Researcher: Which surface of the target does this minibinder cover? The target is a DUF4926 domain-containing protein from an unclassified Annadreamyvirus.

Target sequence: MGDEMTEVDVLFPYQIDVEDYVEFTDTKGEKHSGVVLDIEDLGDVFLITLSDDEEGDADTYEMSANEGASLLMYSSVAV

Starting binder: SPAKAARIAEVKARVLEKAGDNADLHRRIFDKGEAYAGNEELSEREIVERILREVRRETGKSSPKLDEMIRHNARAFLRIFRRIAAQ

Predicted structure:
Amino acid sequence: MGDEMTEVDVLFPYQIDVEDYVEFTDTKGEKHSGVVLDIEDLGDVFLITLSDDEEGDADTYEMSANEGASLLMYSSVAV
Amino acid sequence: SPAKAARIAEVKARVLEKAGDNADLHRRIFDKGEAYAGNEELSEREIVERILREVRRETGKSSPKLDEMIRHNARAFLRIFRRIAAQ
Repeated sequence: MGDEMTEVDVLFPYQIDVEDYVEFTDTKGEKHSGVVLDIEDLGDVFLITLSDDEEGDADTYEMSANEGASLLMYSSVAV
Repeated sequence: SPAKAARIAEVKARVLEKAGDNADLHRRIFDKGEAYAGNEELSEREIVERILREVRRETGKSSPKLDEMIRHNARAFLRIFRRIAAQ
């Protein structure tokens, strides 16, 4: 049994903070998840930098200001 | 406010629905996050560490992965309460 994550809240980009663990669909229709490292408000869109599960890699994605991001919590973990 | 209390109850129901066999653990973390949410004297990090210590004491359980889950969920819940309060 591995770790499981589930949505506990939905945040618009202006509500997201650094260190939130989120999942969202970018403006290209691709889904991403990770810990938020940086947020830049461009008005109609926000640039969200996420760390992935591999250390050292971070990527920046464009999120529509009108889109909702899932705030994730652990529902279970492998012990 | 009744609307904020209703929103908190809705979130709590979702947390417990998804918790499965871990319902007691997640309820405990959630309730502690709610109790600390109004605390402006301690940093978020300090509150999360207090919640971790309290949960470890009350359940008698600790491991690196369990600690990571408790810290993560405590932070997430604390932020939910504070976002709701700010609305």

Modeller: Mostly strands, including target Val8, Met73 and Tyr74, along with the acidic Asp17, Glu19 and Asp20. All structures and binding effects here are computed, not measured.

Researcher: Binder Glu44 lies near target Glu19, and binder Phe77 rests against target Met73. Would Glu44Arg with Phe77Tyr make a stronger or weaker candidate?

Modeller: Far weaker, by prediction, and no reliable binding arrangement emerges. Arginine should relieve charge repulsion, so the added hydroxyl may be at fault, but neither substitution is tested alone.

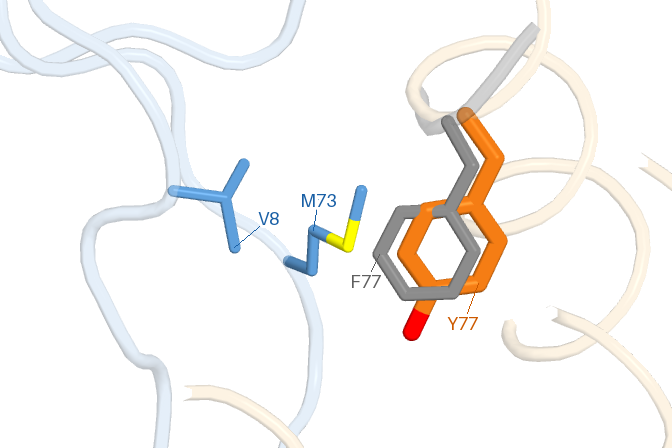
Phe77Tyr beside target Val8 and Met73, with the old side chain gray, the new orange and target residues blue. Throughout, dashed lines are the polar contacts of just the one model drawn; some don't hold up in repeat predictions, and the text doesn't count them.

Researcher: Binder Lys18 contacts target Thr6, binder Ala19 grazes target Ser75, and binder Gln87 has no steady partner. How do Lys18His, Ala19Leu and Gln87Lys alter recognition?

Modeller: Predicted recognition worsens. Leucine packs against target Ser75, but histidine only brushes Thr6 and Ser75, and the new lysine hardly reaches Gln15. Looser contact with Thr6 may contribute.

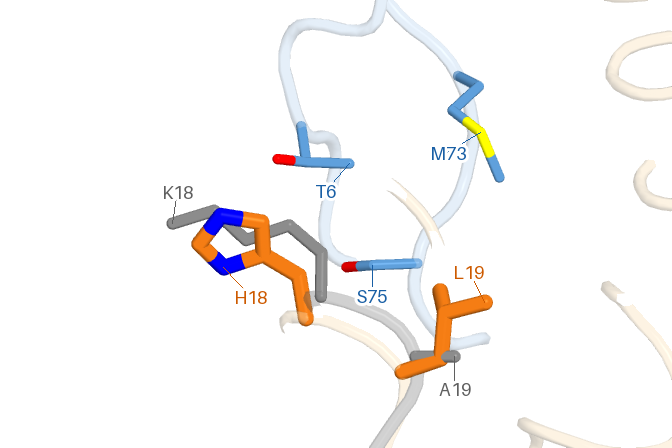
Lys18His and Ala19Leu near target Thr6 and Ser75.

Researcher: Binder Lys18 meets target Thr6, and binder Glu68 hydrogen-bonds to target Tyr74. Binder Arg83 touches target Leu11 and Gln15 and forms salt bridges with Asp17 and Asp20. Should Lys18Asp, Glu68Ala and Arg83Lys keep, gain or lose binding?

Modeller: A large loss is expected, with no dependable placement of the binder. Alanine cannot make that hydrogen bond, and lysine probably cannot reproduce arginine's network.

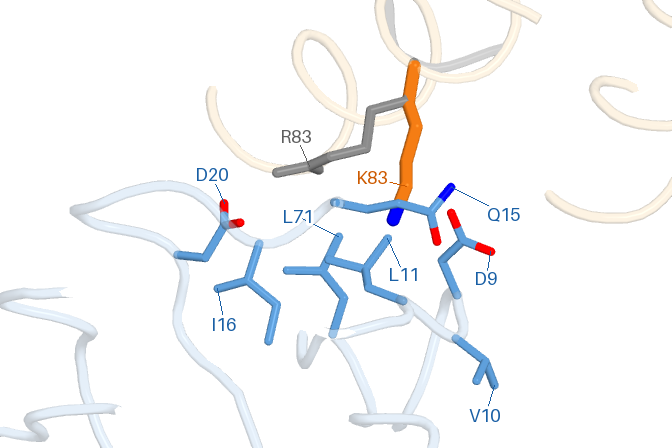
Arg83Lys overlaid on the earlier pose, near target Leu11, Gln15 and Asp20.

Researcher: Binder Met69 lies against target Tyr74 and Val77. Binder His72 contacts target Met5, Tyr21 and Tyr74 and bonds to Leu72's backbone. Is the Met69Ala, His72Phe mutant stronger or weaker?

Modeller: Stronger, as modelled, so it becomes the working design. Both positions keep their packing partners, and binder Arg75 gains a bond to target Glu19's backbone, although polar links to target Leu72, Asp3 and Tyr74 go. A more hydrophobic ring may suit the two target tyrosines, but the alanine could also contribute.

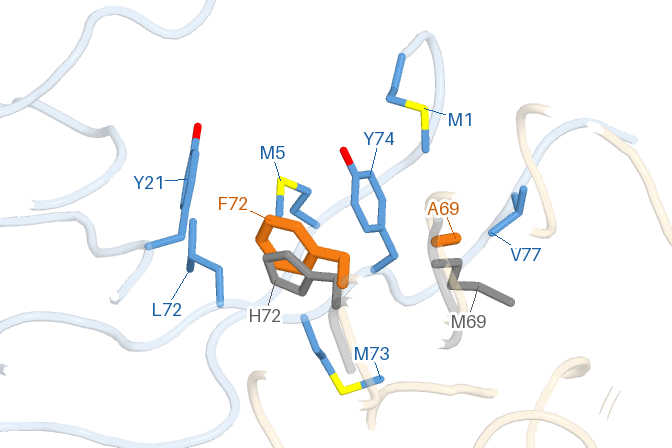
His72Phe and Met69Ala among target Met5, Tyr21, Tyr74 and Val77.

Researcher: That phenylalanine changes in a mutant combining Pro2Ser, Lys18Glu and Phe72Tyr. Binder Pro2 has no stable contact, while binder Lys18 now hydrogen-bonds to target Thr6. What happens to recognition?

Modeller: It is predicted to improve, and all three carry forward. Glutamate keeps the Thr6 bond, and serine stays out of contact. Tyrosine packs against target Asp20, Tyr21, Leu72 and Tyr74 and bonds to the Tyr21 and Leu72 backbones, perhaps outweighing the loss of binder Arg75's backbone bond.

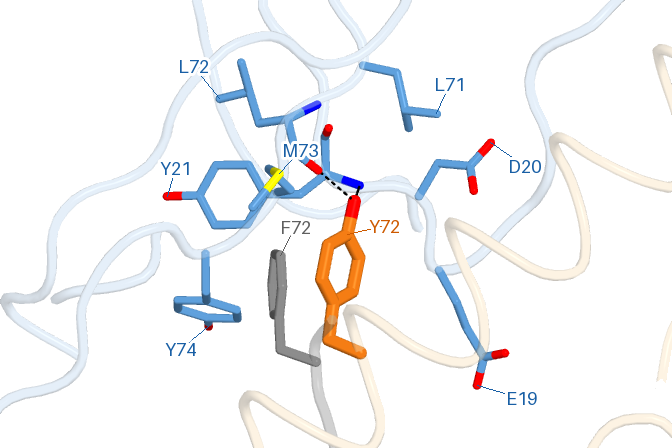
Phe72Tyr with target Asp20, Tyr21, Leu72 and Tyr74.

Researcher: His26Phe, Arg45Ser and Tyr72Ile replace that tyrosine, an arginine without steady contacts, and a histidine bonded to the backbones of target Tyr74 and Ser75. Is binding kept, gained or lost?

Modeller: A gain is expected, making this the working design. Phenylalanine lies along target Tyr74, Ser75 and Ser76, while isoleucine packs against Tyr21 and Tyr74. Both give up backbone bonds. Nonpolar packing may compensate, as may new hydrogen bonds from binder Glu18 to target Ser75 and binder Lys65 to target Tyr74.

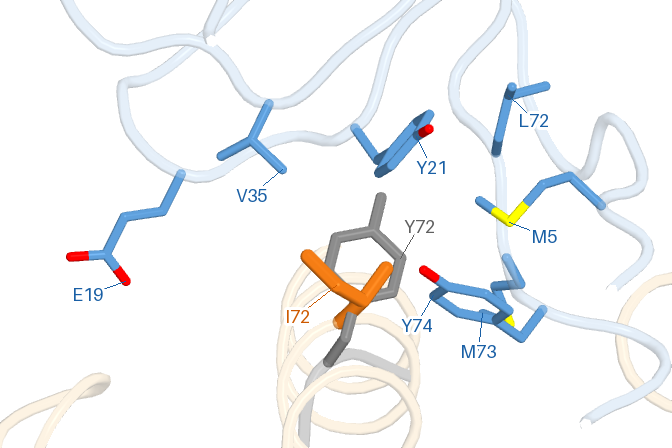
Tyr72Ile beside target Tyr21 and Tyr74.

Researcher: Binder Arg14 bonds to target Glu7's backbone, and binder Glu18 to target Ser75, which binder Ala19 skims. Would Arg14Thr, Glu18His and Ala19Thr strengthen or weaken the candidate?

Modeller: Weaken it, the prediction suggests. Binder Thr19 packs against target Ser75, but the other two replacements make only glancing contact. Losing both hydrogen bonds plausibly costs more than that packing returns.

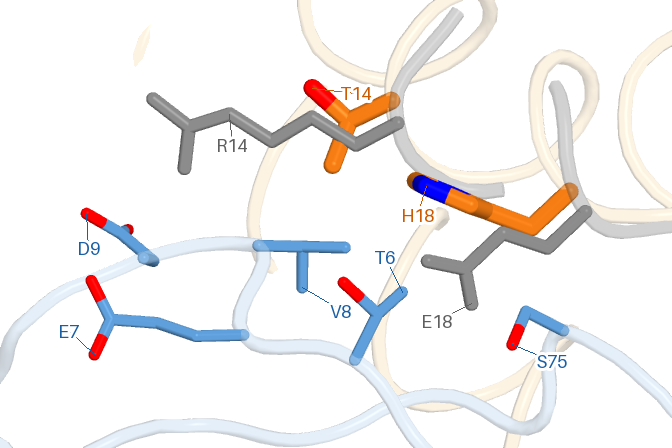
Arg14Thr and Glu18His near target Thr6, Glu7 and Ser75.

Researcher: How do Glu18Gln, Ala76Arg and Ile80Ala affect recognition? The glutamate holds target Ser75, the alanine sits against target Leu71 and Met73, and the isoleucine covers target Val8, Asp9 and Leu71.

Modeller: Computed recognition worsens greatly, leaving no trustworthy complex. Arginine probably crowds a hydrophobic spot with a charged group, while trimming the isoleucine would remove packing nearby.

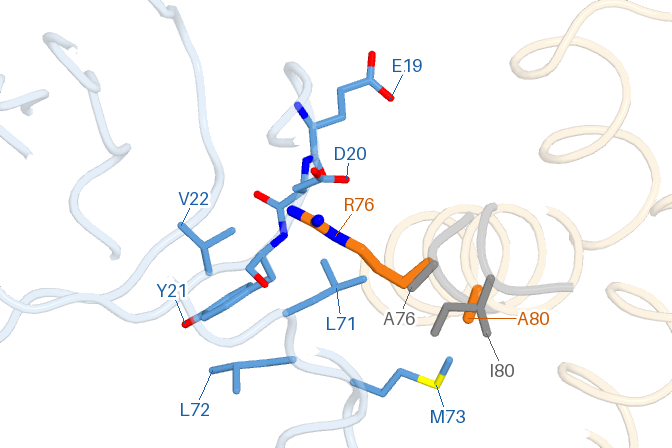
Ala76Arg and Ile80Ala overlaid on the earlier pose, with target Leu71 and Met73.

Researcher: Binder Leu66 just reaches target Val77, and binder Ala69 contacts target Tyr74. Should Leu66Lys with Ala69Val keep, gain or lose binding?

Modeller: Lose it to a degree, by prediction. Valine adds contact with target Val77, but lysine finds no steady partner, and packing on target Asp3, Leu71 and Ser76 is lost elsewhere. The branched valine may nudge the helix, though its effect is not isolated.

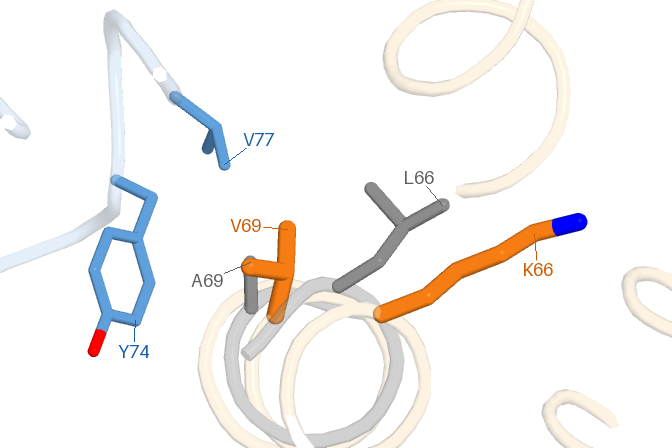
Ala69Val and Leu66Lys near target Tyr74 and Val77.

Researcher: Binder Val11 touches target Val8. Binder Asn73 packs against target Met73 and Tyr74, bonding to the latter's backbone. Binder Arg75 pairs with target Glu19 and Asp20 and bonds to Val18's backbone. Is a Val11Arg, Asn73Val, Arg75Val mutant stronger or weaker?

Modeller: Much weaker in the model, with no convincing docked position. Valine side chains cannot supply those polar links, and arginine may fit poorly against target Val8. Any of the three could be responsible.

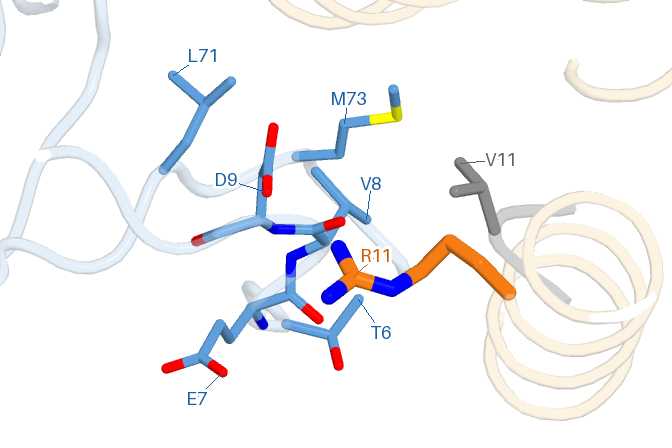
Val11Arg overlaid on the earlier pose, near target Val8 and Met73.

Researcher: Arg75His and Ala76Leu change that same salt-bridging arginine and the alanine against target Leu71 and Met73. How does recognition respond?

Modeller: It is predicted to worsen sharply. Histidine touches target Glu19 and hydrogen-bonds to Asp20, but forms no salt bridges. Leucine adds contact with Asp20, while binder Ile80 leaves target Asp9. Lost charge and added bulk are both plausible causes.

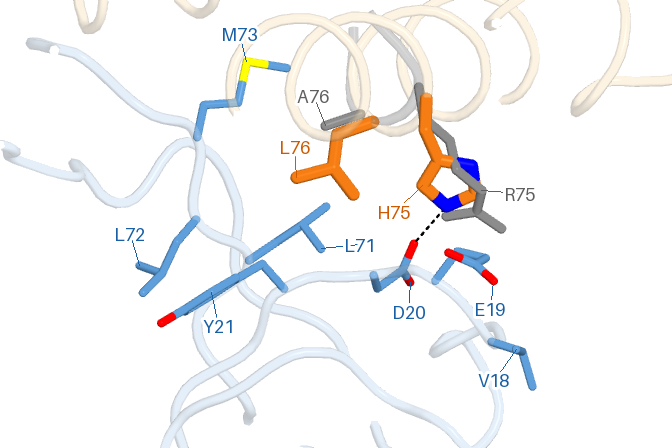
Ala76Leu and Arg75His with target Glu19, Asp20, Leu71 and Met73.

Researcher: Arg14Tyr and Arg75Lys replace one arginine bonded to target Glu7 and another engaging target Val18, Glu19 and Asp20. Is binding likely to hold, rise or fall?

Modeller: A steep fall is expected. Tyrosine merely brushes target Thr6 and Glu7. Lysine still touches target Glu19, but its salt bridge goes to Asp17. Positive charge alone may be insufficient here, although the tyrosine clouds that inference.

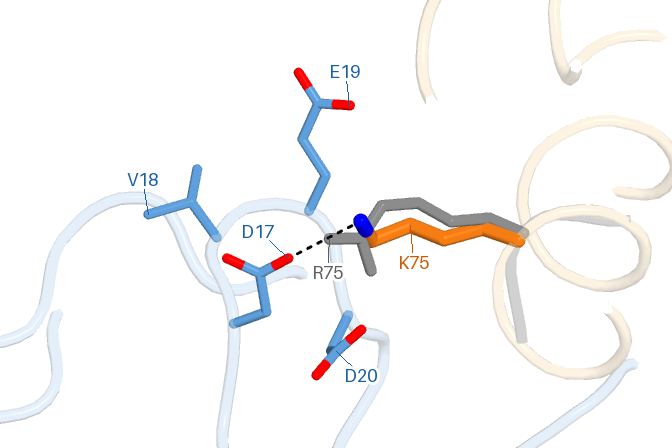
Arg75Lys near target Asp17, Glu19 and Asp20.

Researcher: Binder Asn22 bonds to target Val77's backbone, and binder Ile72 meets target Tyr21 and Tyr74. Would Asn22Gln with Ile72Tyr be stronger or weaker?

Modeller: Neither; it is modelled as about equivalent, so the working design stays. Glutamine keeps the Val77 bond and tyrosine regains its backbone bonds, while binder Lys65 releases target Tyr74. These changes may cancel, so extra contacts need not mean a better design.

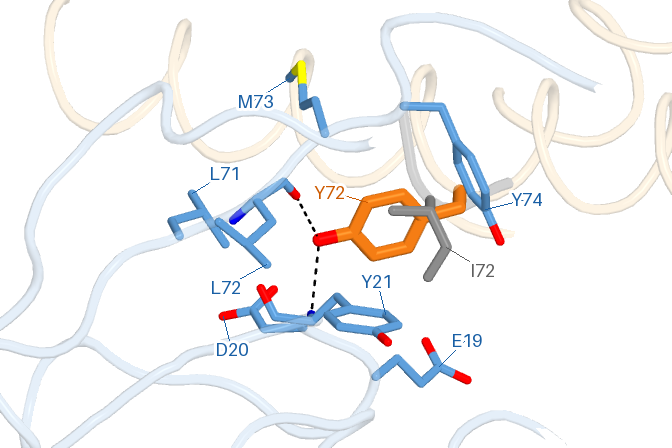
Ile72Tyr among target Tyr21, Leu72 and Tyr74.

Researcher: How do Ala19Val and Asn22Asp alter recognition, given the alanine's light touch on target Ser75 and the asparagine's bond to target Val77?

Modeller: Predicted recognition is far worse. Valine packs against Ser75 and aspartate keeps the bond, so their contacts don't explain it. Binder Phe30 does lose target Met73, which could reflect a shifted helix.

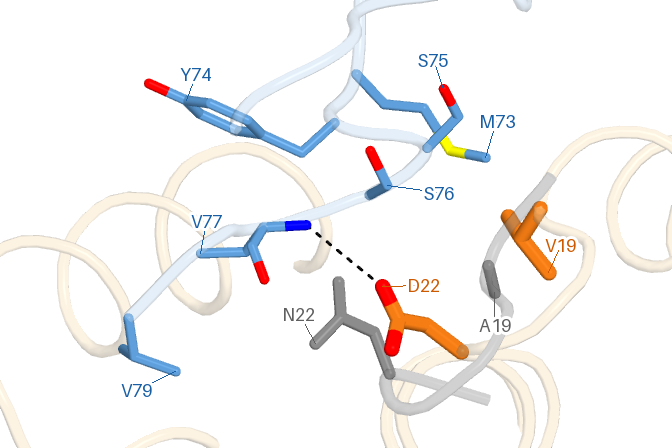
Asn22Asp and Ala19Val near target Met73, Ser75 and Val77.

Researcher: Binder Phe26 covers target Tyr74 through Ser76, and binder Lys65 pairs with target Asp3 and bonds to Tyr74. Should Phe26His with Lys65Glu keep, gain or lose binding?

Modeller: A heavy loss is predicted. Histidine contacts target Met73 and bonds to Ser75's backbone, but glutamate has no lasting partner. Repulsion from target Asp3 and reduced contact with Tyr74 could both matter.

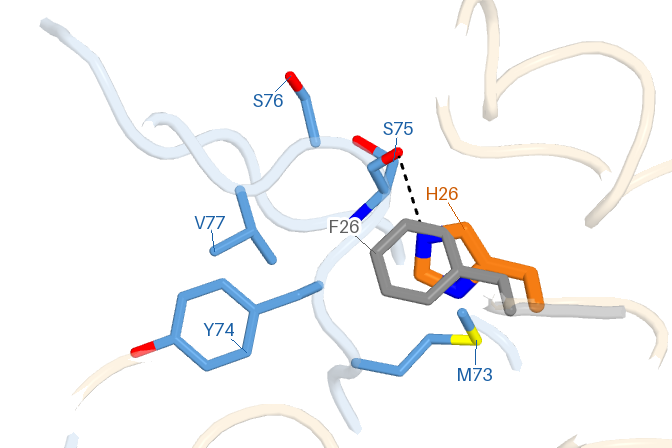
Phe26His beside target Met73, Tyr74, Ser75 and Ser76.

Researcher: Glu18Lys, Asn22Glu and Phe26His replace side chains bonded to target Ser75 and Val77, plus that same phenylalanine. Is this mutant stronger or weaker?

Modeller: Far weaker, as computed. Lysine moves to target Thr6, glutamate touches Ser76 without the Val77 bond, and histidine bonds to the Tyr74 and Ser75 backbones. Binder Phe30 again loses target Met73. An acid at binder position 22 may be unwelcome, though the two reversions could share the blame.

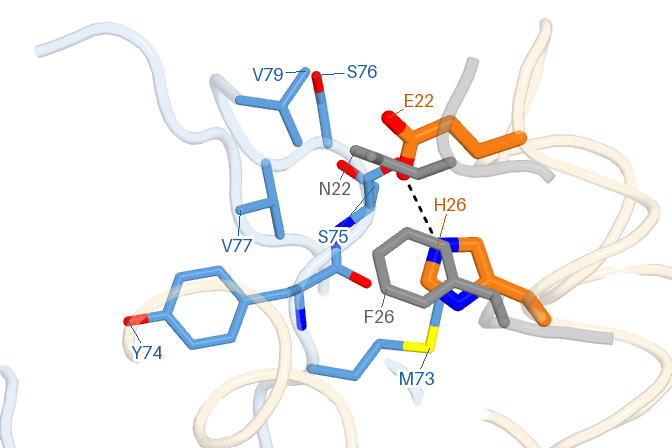
Phe26His and Asn22Glu along target Tyr74 through Val77.

Researcher: Which design is best overall?

Modeller: The one carrying Pro2Ser, Lys18Glu, His26Phe, Arg45Ser, Met69Ala and His72Ile. It is predicted to bind far better than the start, with a confidently modelled interface.

Its sequence: SSAKAARIAEVKARVLEEAGDNADLFRRIFDKGEAYAGNEELSESEIVERILREVRRETGKSSPKLDEAIRINARAFLRIFRRIAAQ

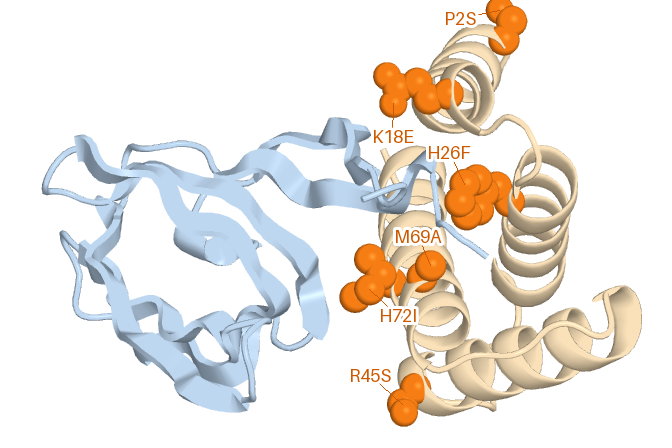
The final complex, with the target pale blue, the binder pale orange and side chains that differ from the start as orange spheres.

Researcher: What does this target want from a binder?

Modeller: The predictions favor hydrophobic cover for target Val8, Tyr21, Leu71, Met73 and Tyr74. On the binder, that means Val11, Val15 and Ile80, phenylalanines at 26, 30 and 77, small alanines at 69 and 76, and isoleucine or tyrosine at 72.

They also favor polar anchors: binder Arg75, Arg79 and Arg83 facing target Glu19, Asp20 and Asp9, and binder Lys65 facing target Asp3. Binder Arg14, Asn73 and an amide at 22 bond to the target's backbone, and binder Glu18 to target Ser75.

Because the substitutions come in groups, each preference is an inference. Still, the predictions argue against an acid at binder position 22 or 65, extra bulk at 19, 69 or 76, charges in the hydrophobic patch, and replacing binder Arg75.